Designing a minibinder against a TACK group aldo/keto reductase

The target is an aldo/keto reductase from the TACK group, possibly one domain of it: MKYRKFGSTDFDVSVLSFGAHRLPLTNRDESIKMLHYAIDNGVNCIDLGYPYDPKLYEQRARLVSEALQGTCRERVKIAVTLPIMLVSSVSHLDRFLGKNLQLLQIDKVDFCILGELNRKTWPKLNSIEWSEWINKAIESGKIDEVGFSFHDDFQFLKEIVMAYEGWSFCKLRYSYMDVDHHPGTVGLKYAAEKGLAVIVAEPFKGGRLVKPPPEPVAKAWGKLLEKRSLAEWGLLWVWNHSEVSTVVVGMEKMKDVIENVSLADEAEANKLDIWELITFSQVKDAYLKLKPINCATCYCCMPCPVEIDVPRIFEIYNDAVMYEDVKTARFYYHVEQHDVKKCIECYKCENSCPRKIPIVKWLKTIQEALEA

The starting binder has 65 residues: MRYFNFDDFSADDISSFEDEDDIFLLFSFWLRLYANDDDDNPIYDRLLRRLQSAFAELWEKFLDS

Co-folded model of the target and the binder:
Amino acid sequence: MKYRKFGSTDFDVSVLSFGAHRLPLTNRDESIKMLHYAIDNGVNCIDLGYPYDPKLYEQRARLVSEALQGTCRERVKIAVTLPIMLVSSVSHLDRFLGKNLQLLQIDKVDFCILGELNRKTWPKLNSIEWSEWINKAIESGKIDEVGFSFHDDFQFLKEIVMAYEGWSFCKLRYSYMDVDHHPGTVGLKYAAEKGLAVIVAEPFKGGRLVKPPPEPVAKAWGKLLEKRSLAEWGLLWVWNHSEVSTVVVGMEKMKDVIENVSLADEAEANKLDIWELITFSQVKDAYLKLKPINCATCYCCMPCPVEIDVPRIFEIYNDAVMYEDVKTARFYYHVEQHDVKKCIECYKCENSCPRKIPIVKWLKTIQEALEA
Amino acid sequence: MRYFNFDDFSADDISSFEDEDDIFLLFSFWLRLYANDDDDNPIYDRLLRRLQSAFAELWEKFLDS
């Protein structure tokens, strides 16, 4: 296990953090064994993940609590997220913190994450006296360090970082597909330069980067896949950044824990050579070339006389093809109430499209793919 | 995966899910709607309000338990 300084704190964090959000909740004994193996092999940070469903979160928190019984609690830092989308008062912050302390059977949260912050949730949080509440929670010993999770552009990241001097860390989504995306490499480096610990989440882009790759992507990987798995390359690429303190990895099986803990012995910064770095860039380009519809999301085709949201439908379909994820695409297509059968073939959209996309033909293709 | 009619969607519908993947997809959709409310789309605004209300009710019951 390699360790890195946690920002401006005196803590040396394991380069691998245990993401509890993928624990096999139906297999208690395996879940506890997975956590113990990670801790016994040097993992010292456990992230509870985002509390999106109370029933699942309770099961997850109780499993983690059970695994921490005895002396294990003192060997790890516990990171919890307070869900800002659900917070409308200081009382909500206090109730979420108290529920976490209760479920985990702990007196203190080591890393309190205000999340996920963006241009919509940041003003919501600022409508309440959150910083005074945080300072009191730290003074009372209920929280050690406060940070935020973030998914927005770099300019907005700078606003959040500059608005509060008490930030110790941030949690960013980051993979080799995210070099230029929310907030990208520039945002990650800015946060580290400001003395924040950088926690990386979703190093595999929600698992998309560790699925069997489409042929053009597999060709771009080339000989690198003879040496290491997709998961190993994804983690080594993130750890190659000295600005990264730790990577949160969701663990589903004991095999994943064993492999990731073993790989973390190789988690040195600036270790990848120029040919390996070129390969990651070529892999990214190969994924981007899989995008079937060259839509700029400019909305010049709107309004449609029958209210077909063409740019959004194209975004859904492009993601389905790029990542071979038709299930997610069908979910969004139906939940968002899209209906391409309404098309009257008036061609107003095609006449307005600056890229001359054959929109009507694509809508028929999308109907066949997503309405099954 | 089940497709939902959001006209009657509530906290009870979320509580009835047994497939963790479907709950995660629903939450991910809610997060996306929240980030995209700049469009002033009446359908998206209605869906956002229903999802917000359903998740808020679900968590209020849990925080009180």

All structures and outcomes here are computed predictions, and none has been confirmed by experiment.

1. What happens with W59S and F62W together in the binder's third helix? Predicted affinity is much higher, and this variant becomes the parent sequence. W59 lay against target P51, Y52, D53, P54, Y57, L86 and F96, whereas serine touches only L86. W62 keeps phenylalanine's contacts, takes over P51, Y57 and F96, and adds a hydrogen bond to target E58. One tryptophan may serve this largely nonpolar patch better from position 62, though neither substitution is tested alone.

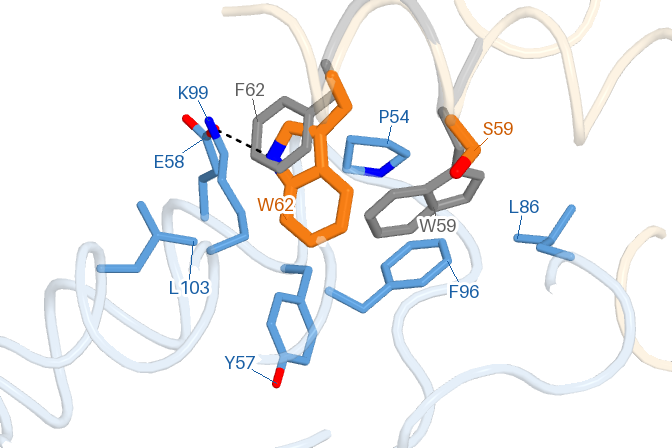
F62W and W59S beside target P54, Y57, E58, L86 and F96, with old side chains gray, new ones orange and target residues blue. Throughout, dashed lines are the polar contacts of just the one model drawn; a bond that most other predictions lack is treated as absent in the text.

2. How does L31R, in the second helix, affect the design? It is expected to help and is carried forward. Leucine rested against target M85 and E116. Arginine forms a salt bridge with E116, although it also approaches the positive target R173. Its length or its charge could account for the gain.

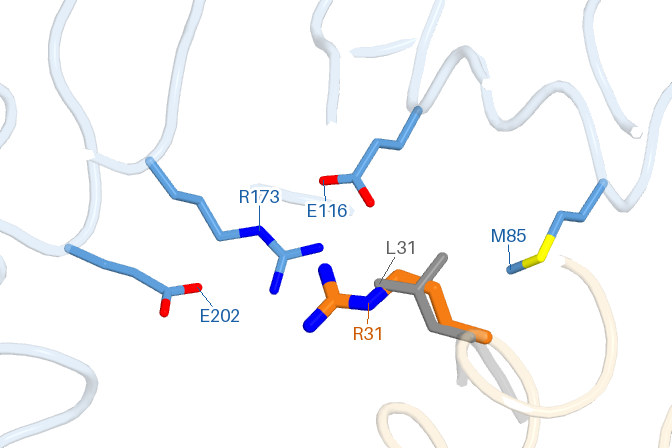
L31R with target M85, E116, R173 and E202.

3. What follows from D19A, in the loop before the second helix? Predicted affinity is much lower, and the parent sequence stays. The aspartate only grazes target K327, and the alanine variant cannot be placed reliably on the target. So slight a contact does not explain the loss, though aspartate might attract the lysine or stabilize the start of the helix.

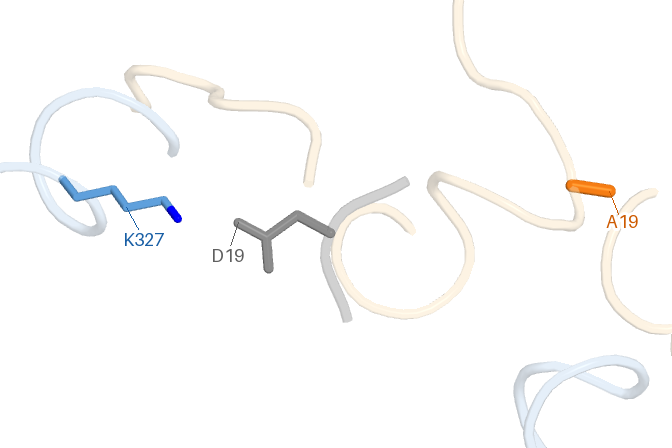
D19A near target K327, with the variant overlaid on the parent's pose.

4. What about F29M in the second helix with L58S in the third? Predicted affinity is essentially unchanged, so neither is kept. Methionine retains phenylalanine's contacts with target Y332, V335 and E336 but loses F331. Serine only brushes target P54, where leucine packed. Position 29 appears not to need an aromatic ring.

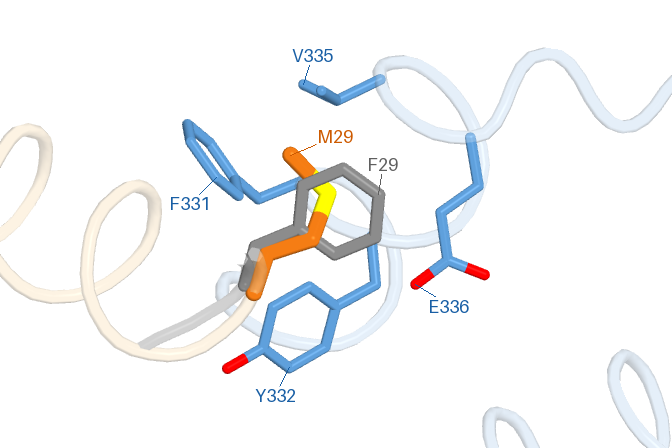
F29M with target F331, Y332, V335 and E336.

5. How does the second helix respond to F27H and F29H? The pair is expected to hurt considerably and is dropped. H27 still meets target Y50 and Y52, while H29 loses target F331 and gains a hydrogen bond to E336. Binder salt bridges to target K327 and K120 also disappear, but they did so in the previous variant without harm. More plausibly, a polar ring suits one or both of these hydrophobic sites poorly.

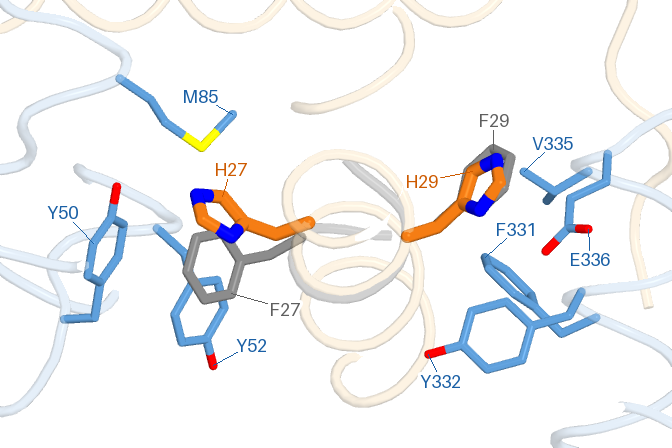
F27H and F29H among target Y50, Y52, F331, Y332, V335 and E336.

6. What is the effect of Y44T in the third helix? Predicted affinity holds about level, and the parent sequence is retained. Tyrosine packed against target E336 and hydrogen-bonded to it, while the shorter threonine makes no lasting contact. That interaction seems dispensable.

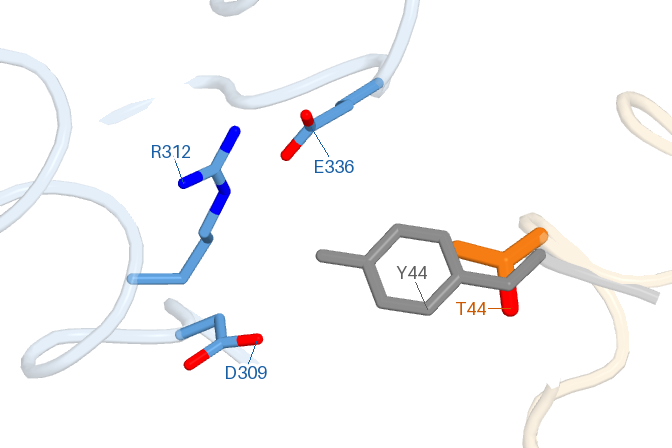
Y44T near target D309, R312 and E336.

7. Where do F27W in the second helix and L63H in the third lead? They give a much lower predicted affinity and are discarded. F27 sat against target Y50 and Y52, and L63 against target R95 and F96, but the variant has no dependable binding pose. Tryptophan may be too bulky or histidine too polar, and their effects cannot be separated.

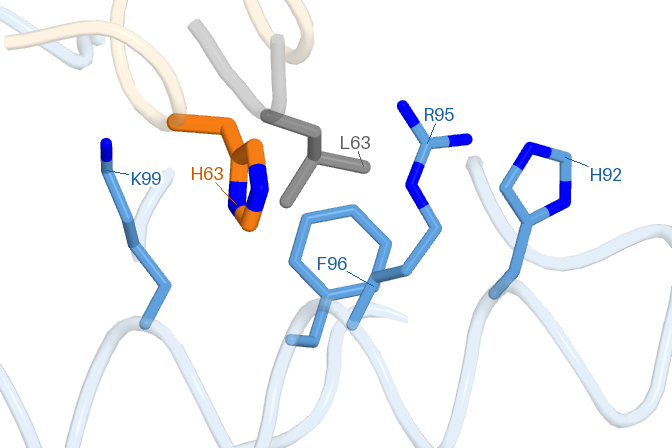
L63H by target H92, R95, F96 and K99, with the variant overlaid on the parent's pose.

8. What comes of F4T in the N-terminal loop with F24H in the second helix? Little difference is predicted, and neither is adopted. F4 lay on target F331, whereas threonine just reaches V335. Histidine replaces F24's packing on target Y52 with a hydrogen bond, which may compensate for the lost hydrophobic contact.

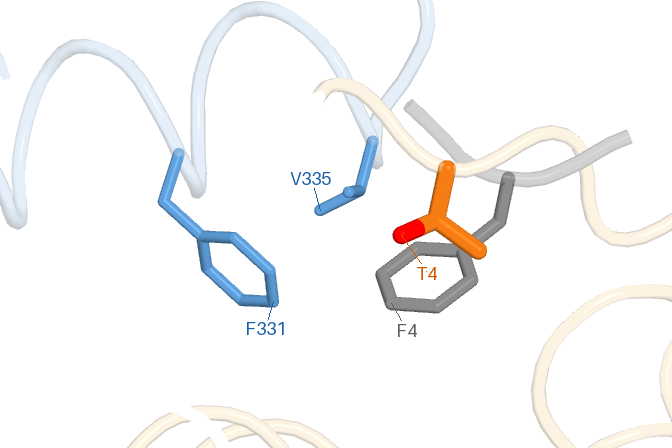
F4T with target F331 and V335.

9. How does the binder fare with A35Y in the second helix and E60R and L63V in the third? Predicted affinity is far lower, so the parent sequence stands. A35 lightly touched target N118 and K120, E60 formed a hydrogen bond with target H92 and a salt bridge with R95, and L63 packed on R95 and F96. The variant's placement is uncertain. Arginine at 60 could repel target R95, but a crowding tyrosine or a shorter valine could also be responsible.

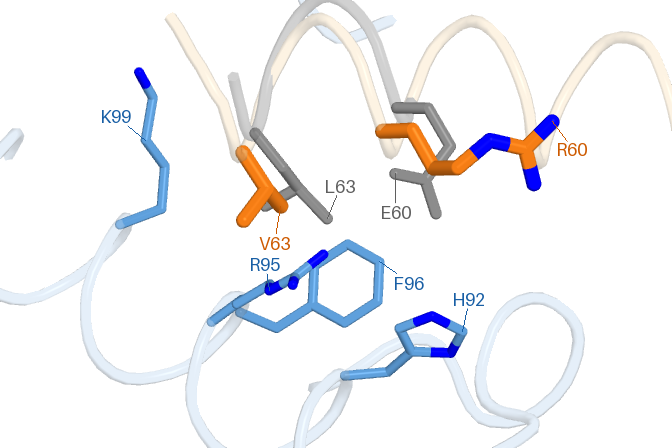
L63V and E60R with target H92, R95, F96 and K99.

10. What do Y3F in the N-terminal loop, E20L in the second helix and L63M in the third do together? They are expected to hurt badly and are set aside. The original residues met target H334, L56, and the R95 and F96 pair, respectively, and no trustworthy complex emerges for the variant. Losing E20's charge may matter. All three variants that replace L63 score poorly, but each carries other substitutions.

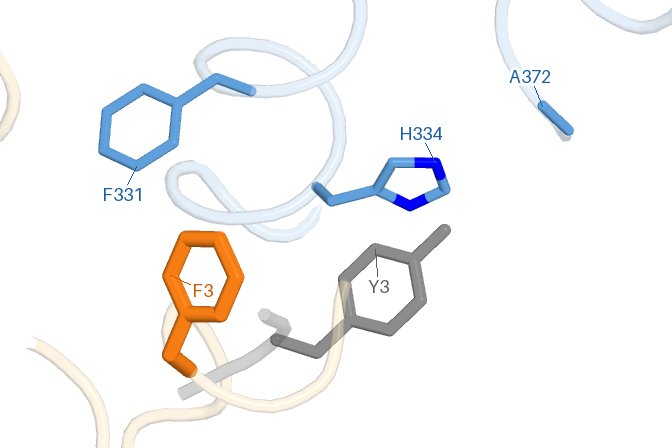
Y3F near target F331 and H334, with the variant overlaid on the parent's pose.

11. What does R31M do in the second helix? It leaves predicted affinity about the same, and arginine stays. Methionine gives up the salt bridge and packs against target M85 and E116, with no charge to oppose R173. The salt bridge therefore looks optional. Both residues reach farther than the original leucine, which may be their shared advantage.

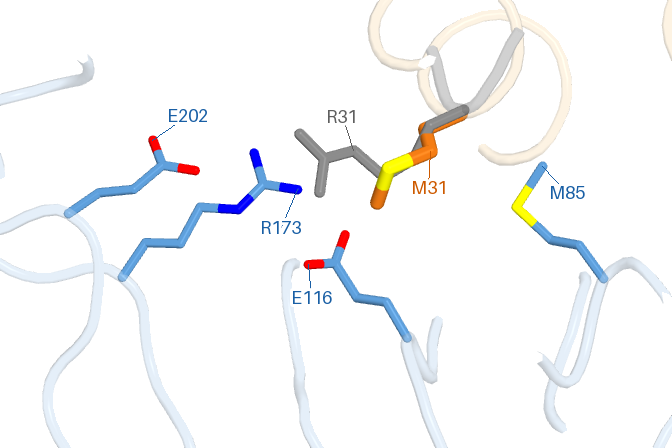
R31M with target M85, E116, R173 and E202.

12. How is W62Q, in the third helix, received? Predicted affinity is sharply lower, and tryptophan is retained. W62 covered target P51, P54, Y57, F96 and K99 and hydrogen-bonded to E58, while the glutamine variant finds no reliable pose. Glutamine can also donate hydrogen bonds, so the broad aromatic surface is probably what this site needs.

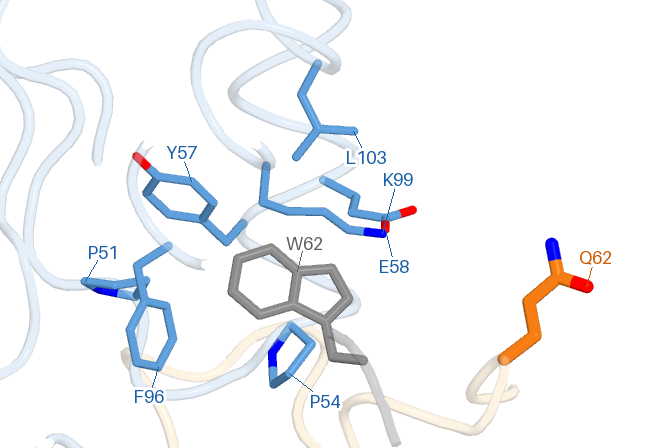
W62Q among target P51, P54, Y57, E58, F96 and K99, with the variant overlaid on the parent's pose.

13. What results from R46E in the third helix? The charge reversal is predicted to be roughly neutral and is not carried forward. Arginine hydrogen-bonded to target Q337, and glutamate has no persistent partner. This bond apparently contributes little.

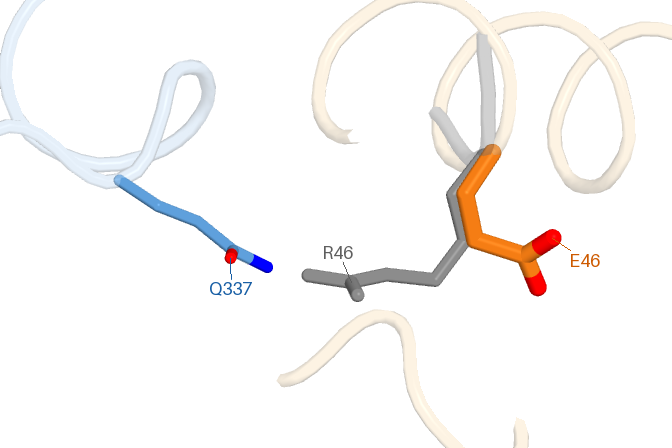
R46E near target Q337.

14. What happens when F6W in the N-terminal loop joins D22E and F29L in the second helix? Predicted affinity is higher, and all three enter the parent sequence. W6 keeps the contact with target V335 and adds Q337. E22 trades aspartate's salt bridge to target K327 for packing on F331, which L29 releases while holding Y332, V335 and E336. Binder M1 and L25 also gain contacts. Packing along this target helix may improve, but no single substitution can be credited.

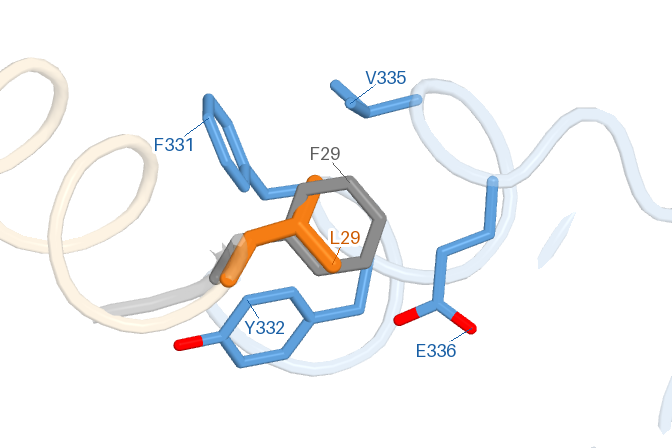
F29L with target F331, Y332, V335 and E336.

The best design carries F6W, D22E, F29L, L31R, W59S and F62W, and its predicted affinity is much higher than that of the starting binder: MRYFNWDDFSADDISSFEDEDEIFLLFSLWRRLYANDDDDNPIYDRLLRRLQSAFAELSEKWLDS

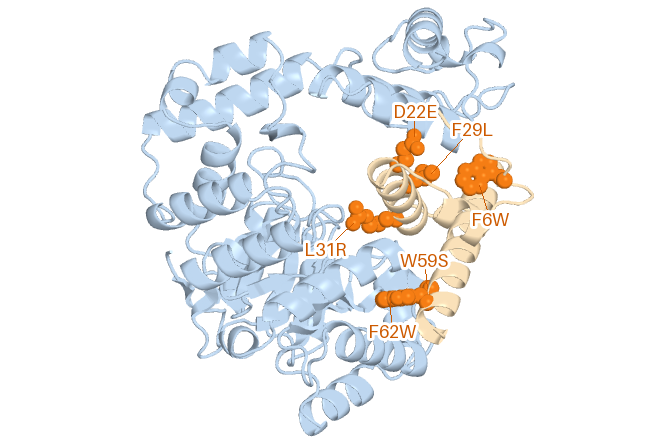
The final complex, with the target pale blue, the binder pale orange and side chains that differ from the start as orange spheres.

The predictions favor tryptophan at binder position 62, over target P51, P54, Y57 and F96, paired with serine at 59. In the second helix, they favor phenylalanine at 27 against target Y50 and Y52, a nonpolar residue at 29 against Y332 and V335, and a long arginine or methionine at 31 near E116. Binder D19, which forms a salt bridge with target K327 in the final model, is worth keeping. So, on weaker evidence, are binder E20, E60 and L63, which change only alongside other residues. Binder positions 4, 24, 44, 46 and 58 appear more tolerant. The predictions argue against alanine at 19, glutamine at 62 and histidines at both 27 and 29, and suggest caution with a positive charge facing target R95.